# A minibinder for V-type ATP synthase subunit F

A proline, set in a loop just past the end of a strand, is the landmark of this site on V-type ATP synthase subunit F from Thermoplasmata. A 93-residue helical minibinder was varied against the site, and each step was compared with the baseline, the best design up to that point. All structures and binding changes were computed predictions, not measurements.

Target sequence: MESGGGSMKIAAIGDEDTLALLRLAGVEECYSEEEKFDELVNDGDVAILIMTYEFVRKLQNKIFQHRLMKDAPIIVEIPSKKGVEGEDTIKRLIVRAVGVEVE

Starting binder: MSKEEYHREDKEAGLTILKDLKAFKLDKNSEKERIENVGKAFAIVMIVGALFAGEEPKVETIVADLRELAKEAGLSEEIFELLKKEVEKHMNQ

Predicted structure:
């Protein structure tokens, strides 16, 4: 009998490479758009929202407010596959060395 | 970024999940559901961490990490056993 964690879903917001692995790990709903945050936290069916660090930085004020106001979803912050491969870290190092924002 | 550094970051994410359970005010019914969700979240994060490292996720390794991090998060042995059961359940699906 699948009591399914109380019938609640797991969702994620992140880059596509990380989302591919999250799907393998059992994440049902994966999105690469930061605009999905408001929808997911108000869904009522999402128990766990996994977010990569890059998206956390973009949404940190909303995440802070969410944690003050609600008990669910549990927002889990993880590094991204790009972070493991060093791409995002390299961009930050270049910005510090050169003084120019890299997009 | 090295695989060891990524494993450390995954353990930090796992610890944060477990500390969220400690901070959450529980009664008996919401405690069960919250523990199940936390256990599932922990399993998912540790599975992703193993996959990022190019490793096969193994339940024994994840349970060993759970024991270490649950102790660090201040969770009781009883709560650890419930989380362990949920991790095992998730990985047997």
């Amino acid at each position: 009998m699948e009591s399914g964690g109380g019938s609640m879903k797991i969702a994620a917001i992140g880059d596509e490479d990380t989302l591919a692995l999250l799907r393998l790990a059992g994440v049902e709903e994966c999105y690469s758009e930061e605009e999905k945050f408001d929808e997911l936290v108000n869904d009522g069916d999402v128990a766990i929202l996994i977010m990569t660090y890059e998206f956390v930085r973009k949404l940190q004020n909303k995440i802070f407010q969410h944690r003050l106001m609600k008990d669910a979803p549990i927002i889990v912050e993880i590094p991204s596959k790009k972070g493991v491969e060093g791409e995002d870290t390299i961009k930050r190092l270049i910005v510090r060395a050169v003084g120019v924002e890299v997009e | 970024m090295s695989k060891e550094e990524y494993h450390r970051e995954d353990k930090e994410a796992g610890l944060t999940i477990l500390k969220d359970l400690k901070a959450f005010k529980l009664d008996k019914n919401s405690e069960k559901e919250r523990i199940e969700n936390v256990g599932k979240a922990f399993a998912i994060v540790m599975i992703v961490g193993a996959l990022f490292a190019g490793e096969e996720p193994k339940v024994e390794t994840i349970v060993a990490d759970l024991r270490e991090l649950a102790k660090e998060a201040g969770l009781s042995e009883e709560i650890f056993e419930l989380l362990k059961k949920e991790v095992e359940k998730h990985m047997n699906q």

Step 1. The mutation evaluated was p.Glu9Tyr, and the resulting binder was predicted to bind about as tightly as the baseline. Glu9, in binder helix 1, lay against target Pro79. Tyrosine kept that contact and also packed against target Tyr53, but this brought no evident benefit, and glutamate stayed.

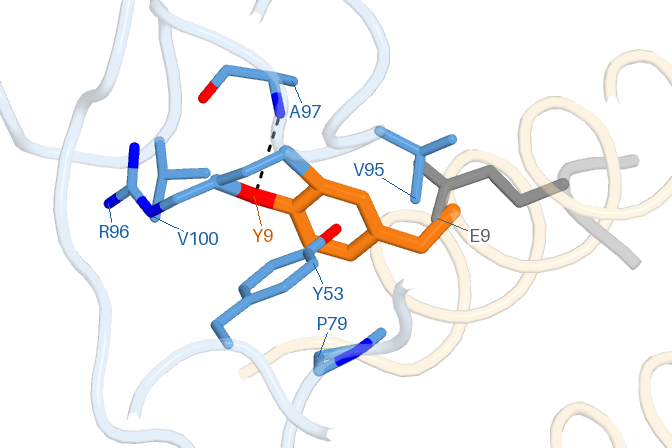
Binder p.Glu9Tyr near target Tyr53 and Pro79, with the old side chain gray, the new one orange and target residues blue. Here and below, any dashes link polar atoms that lie close in one sampled model; the text goes by what most predictions agree on, which may be fewer bonds.

Step 2. Modelling p.Asn37Ile suggested far better binding. Asn37, in binder helix 2, had only grazed target Met8, Ala47 and Ile48, whereas isoleucine settled against target Met8, Lys9, Ile10 and Ala47. A branched hydrocarbon probably suited this largely nonpolar patch better than an amide, which is costly to withdraw from water. The variant became the baseline.

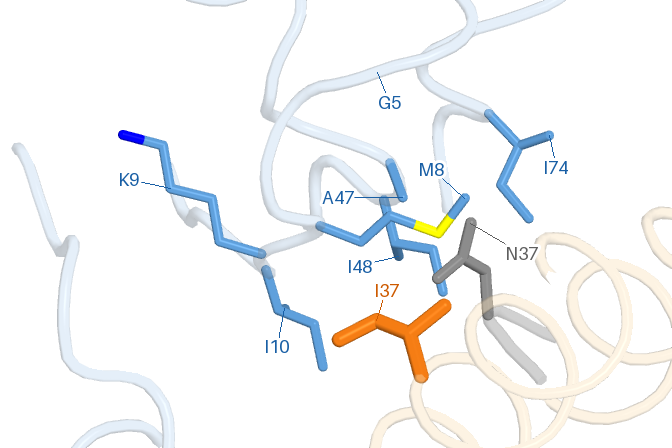
Binder p.Asn37Ile among target Met8, Lys9, Ile10, Ala47 and Ile48.

Step 3. Compared with the baseline, p.Val45Trp + p.Phe52Lys was predicted to reduce affinity greatly. In binder helix 2, Val45 had brushed target Ile50 and Val76, while Phe52 had covered target Thr18, Leu21, Ser80 and Lys81. The variant could not be placed reliably and was discarded. Crowding by tryptophan, a charge replacing nonpolar packing, or both may have been responsible.

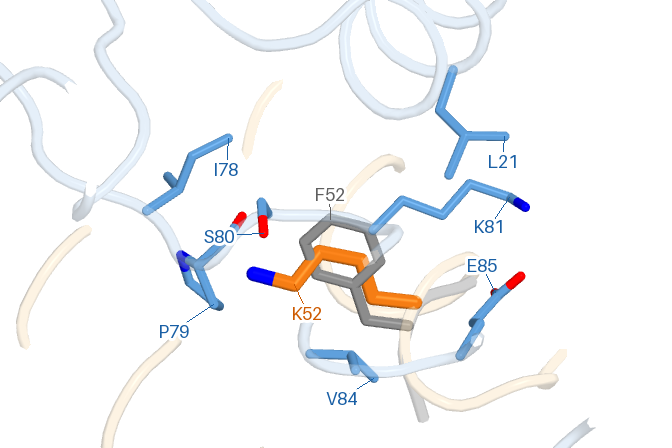
Binder p.Phe52Lys, laid onto the earlier design's pose, near target Leu21, Ser80 and Lys81.

Step 4. Under p.Asp20Glu + p.Lys40Arg, predicted affinity held steady. Binder position 20, in helix 1, still met target Ile74, and position 40, in helix 2, still met target Ile10. Binder Phe24 also reached target Ile74. Both mutations conserved charge, which may explain the indifference, and neither was kept.

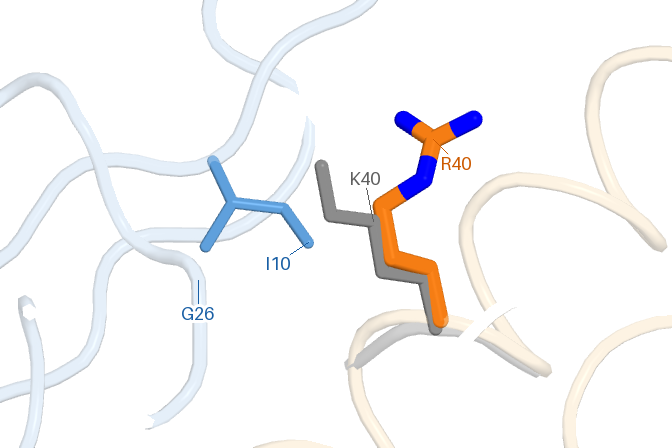
Binder p.Lys40Arg beside target Ile10 and Gly26.

Step 5. The modelled interaction of the p.Ala13Phe variant lost strength against the baseline. Ala13, in binder helix 1, had scarcely reached target Val76, Glu77 and Ile78. Phenylalanine pressed on target Glu77, Ile78 and Pro79, but the binder shifted. Although other contacts formed, binder Glu9 lost a hydrogen bond to target Tyr53, and binder Ile44 left target Gly26. The ring apparently needed too much room, and alanine remained.

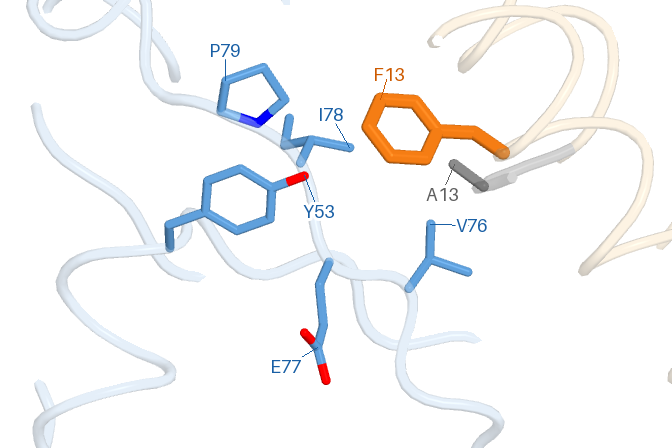
Binder p.Ala13Phe facing target Val76, Glu77, Ile78 and Pro79.

Step 6. For p.Asp10Phe + p.Asn29Phe, the computed verdict was beneficial. Neither original residue had made a lasting target contact. Binder Phe10, in helix 1, now lay on target Ile78 and Pro79, and binder Phe29, in a loop, on target Met8 and Ala47. Hydrogen bonds appeared from binder Lys28 to the target Gly44 backbone and between the binder Phe52 backbone and target Lys81, while binder Tyr6 left target Val84. Added nonpolar burial probably helped, though neither ring could be credited alone. Both entered the baseline.

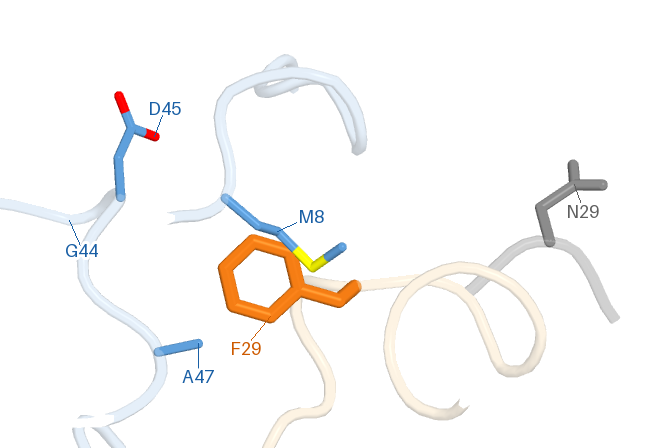
Binder p.Asn29Phe near target Met8, Gly44 and Ala47, with the old binder laid onto the new pose.

Step 7. Evaluation of p.Tyr6Trp + p.Phe52Met gave a binder expected to be about as tight as the baseline. At binder position 6, in helix 1, tryptophan kept target Pro79 and added Lys81. Binder Met52 retained target Thr18, Leu21 and Lys81 but gave up Pro79, Ser80 and the backbone hydrogen bond. Gains and losses may have cancelled, and the baseline stood.

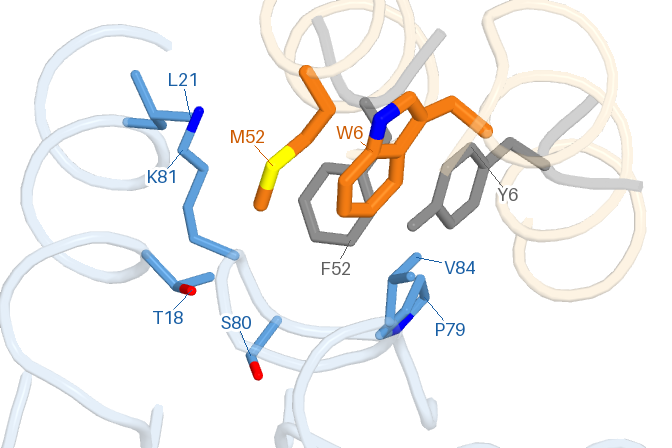
Binder p.Tyr6Trp + p.Phe52Met around target Thr18, Leu21, Pro79 and Lys81.

Step 8. Modelling p.Phe29Trp + p.Pro57Asn suggested essentially unchanged binding. The larger ring at binder position 29 extended from target Met8 and Ala47 to Asp45 and Ala72. Binder loop position 57 had no persistent target contact either way, and binder Phe52 lost its backbone hydrogen bond. The wider coverage brought no net advantage, so the pair was dropped.

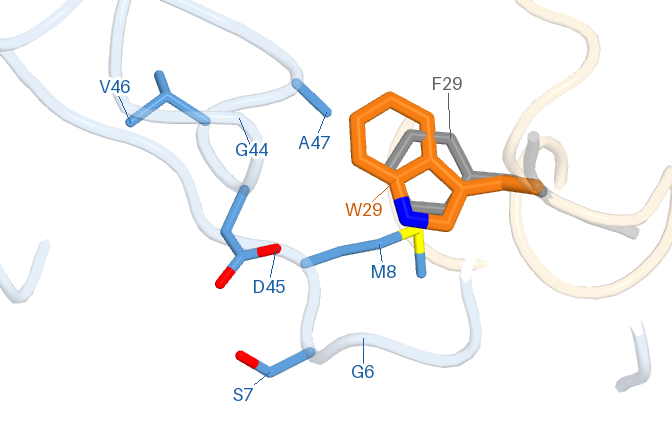
Binder p.Phe29Trp beside target Met8, Asp45 and Ala47.

Step 9. Relative to the baseline, p.Glu33Leu was predicted to preserve affinity. Both side chains, projecting from binder helix 2, rested on target Met8. The methylenes of glutamate perhaps already supplied what packing was useful here, and leucine was not adopted.

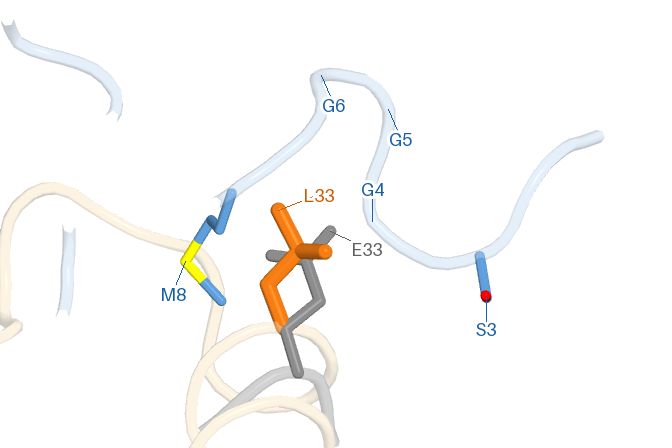
Binder p.Glu33Leu near target Gly5, Gly6 and Met8.

Step 10. Under p.Glu33Thr, computed affinity stayed level. The shorter, neutral threonine still reached target Met8, suggesting that this contact depended little on length or charge. Binder Phe52 lost its backbone hydrogen bond without evident cost. The baseline was retained.

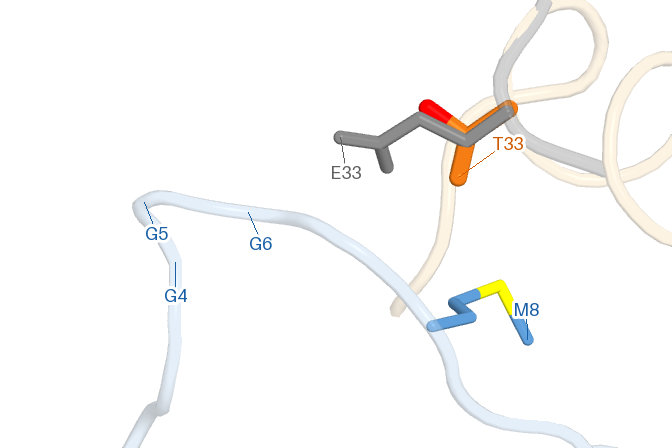
Binder p.Glu33Thr near target Gly4, Gly5, Gly6 and Met8.

Step 11. The predicted interaction of the p.Lys40Leu + p.Val48Met variant kept the strength of the baseline. Binder Leu40 met target Ile10 just as lysine had. Further along helix 2, binder Met48 spread from valine's partner, target Leu22, to Leu21 and Ala25. The original packing seemed sufficient, and neither mutation was carried forward.

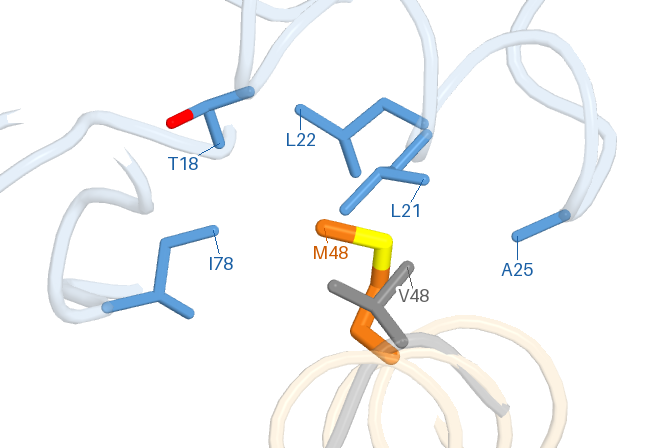
Binder p.Val48Met facing target Leu21, Leu22 and Ala25.

Step 12. For p.Phe52Leu, the computed verdict was inconsequential. Leucine held target Leu21 and Lys81 but relinquished Thr18, Pro79, Ser80 and the backbone hydrogen bond, while binder Ile37 gained target Ile48. A nonpolar side chain apparently sufficed without being aromatic. Phenylalanine stayed.

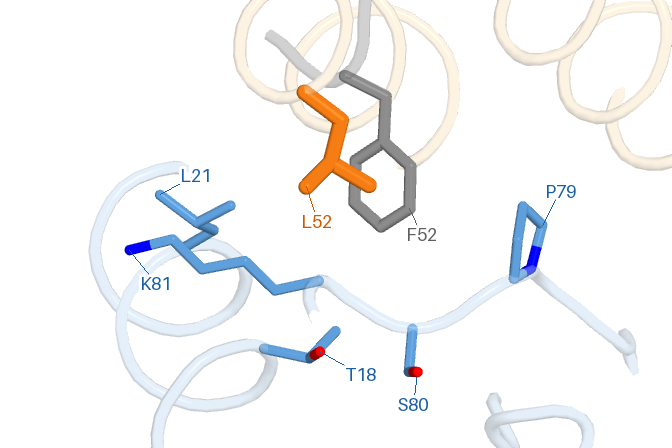
Binder p.Phe52Leu among target Thr18, Leu21, Pro79 and Lys81.

Step 13. The mutation evaluated was p.Ile44Trp, and the resulting binder was predicted to be looser than the baseline. Ile44, in binder helix 2, had fitted against target Ala25, Gly26 and Val27. Tryptophan added target Ile10 and a hydrogen bond to the Ala25 backbone, but binder His90 lost its own bond to that backbone, and binder Phe52 left target Pro79. The bulky indole seemed to disturb more than it supplied and was rejected.

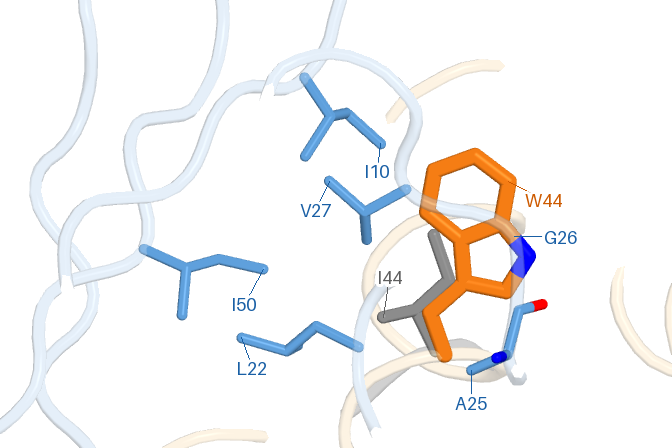
Binder p.Ile44Trp against target Ile10, Ala25, Gly26 and Val27.

Step 14. Modelling p.Glu33Tyr suggested much the same binding. Binder position 33 exchanged target Met8 for Gly5. Binder Phe29 also left target Met8, and binder Lys28 lost its hydrogen bond, while binder Arg34 and Ala41 gained target Met8 and Ile10, respectively. The rearrangement looked like an even trade and was not kept.

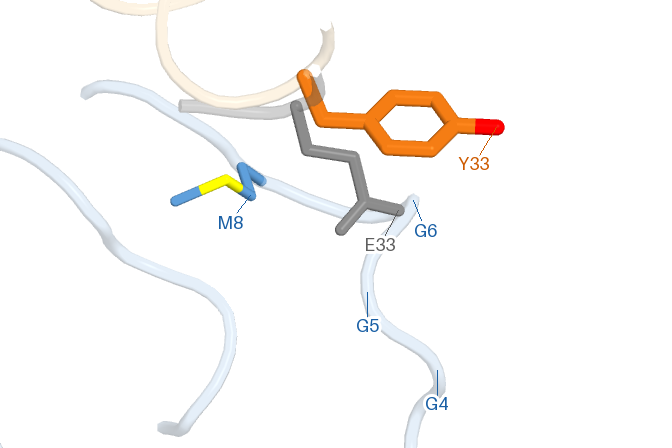
Binder p.Glu33Tyr beside target Gly5 and Met8.

Step 15. Against the baseline, p.Phe10Val + p.Phe52Leu was predicted to preserve affinity. Binder Val10 lost target Ile78 and only skimmed Pro79, while binder Leu52 kept target Leu21, Pro79 and Lys81. Binder Lys28 formed a salt bridge with target Asp45, and binder Ile37 and Val45 reached target Ile48 and Ile78, respectively. Either these contacts compensated or the rings contributed little. The baseline stood.

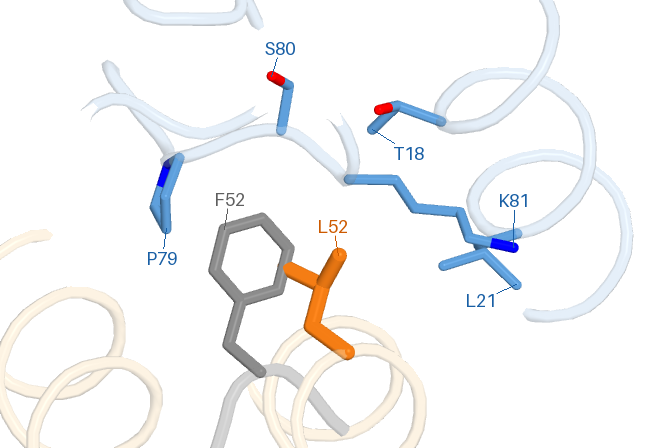
Binder p.Phe52Leu near target Leu21, Pro79 and Lys81.

Step 16. Under p.Ile37Tyr, predicted affinity went down. Tyrosine retained target Met8 and Ile10 and hydrogen-bonded to the Met8 backbone, but lost target Ala47. A long, flat ring with a polar tip probably fitted this patch less well than compact isoleucine, which remained.

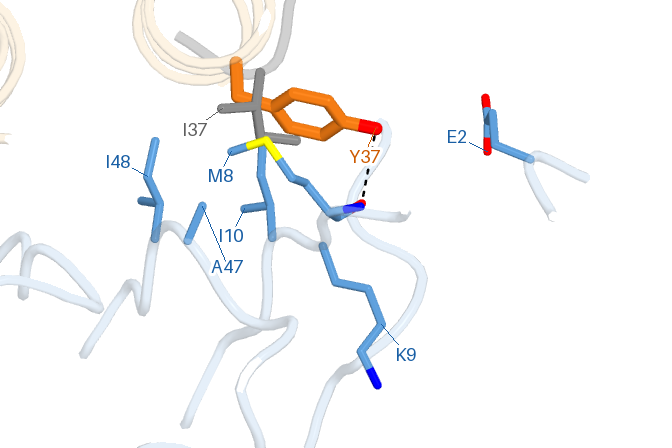
Binder p.Ile37Tyr among target Met8, Ile10 and Ala47.

Step 17. The modelled interaction of the p.Glu36Asp + p.Ala41Arg variant fell far below the baseline in strength. In binder helix 2, Glu36 had hardly touched target Met8, whereas Ala41 had sat against target Ile48. No dependable pose emerged, and the pair was discarded. Forcing a large, charged arginine against a nonpolar strand was the likelier cause, although the mutations were not separated.

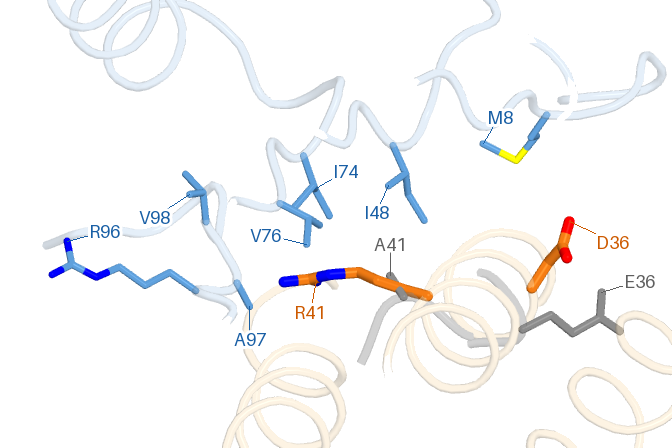
Binder p.Glu36Asp + p.Ala41Arg with target Met8, Ile48, Ile74 and Val76.

Step 18. For p.Asp20Glu + p.Glu33Gln, the computed verdict was neutral. Binder position 20 stayed on target Ile74 and position 33 on target Met8. Neither contact involved a charged partner, which may explain why lengthening one acid and neutralizing the other mattered little. Neither mutation was kept.

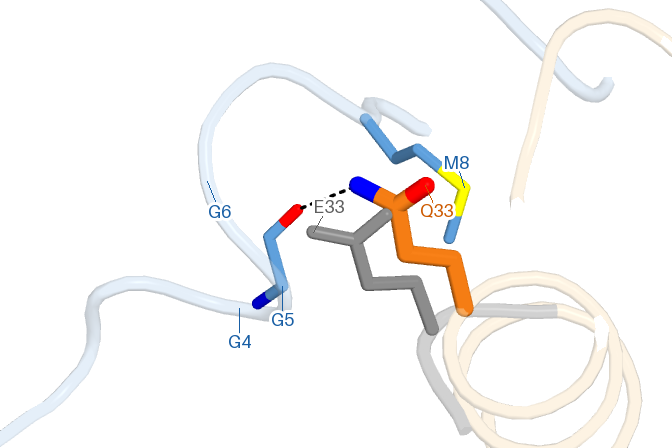
Binder p.Glu33Gln near target Gly5, Gly6 and Met8.

The best design was that of step 6, carrying p.Asp10Phe + p.Asn29Phe + p.Asn37Ile. It was predicted to bind far better than the start, and its interface was modelled with confidence.

Final binder: MSKEEYHREFKEAGLTILKDLKAFKLDKFSEKERIEIVGKAFAIVMIVGALFAGEEPKVETIVADLRELAKEAGLSEEIFELLKKEVEKHMNQ

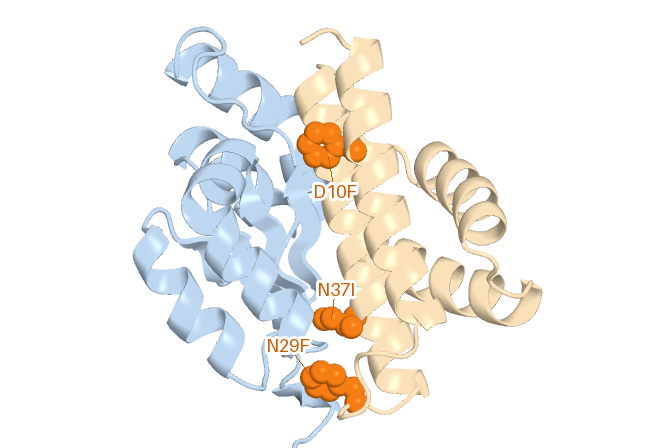
The whole final complex, with the target pale blue, the binder pale orange and side chains that differ from the start as orange spheres.

The predictions favored a mainly nonpolar interface built along binder helix 2. The clearest preference was for a branched aliphatic side chain at binder position 37, facing target Met8, Ile10 and Ala47, where isoleucine outranked asparagine and tyrosine. Nonpolar residues at binder positions 10 and 29, over target Pro79 and Met8 respectively, were favored as a pair, though the ring at 10 appeared replaceable. Binder Ile44, Ile47, Val48, Leu51 and Phe52 covered the target stretch from Thr18 to Val27, and leucine served about equally at 52. Binder position 33 accepted varied chemistry without gain.

The predictions disfavored large rings at binder positions 13, 37 and 44, even when these added contacts or hydrogen bonds. On the less direct evidence of paired mutations, they also favored keeping binder position 41 small and uncharged, position 45 compact and position 52 nonpolar.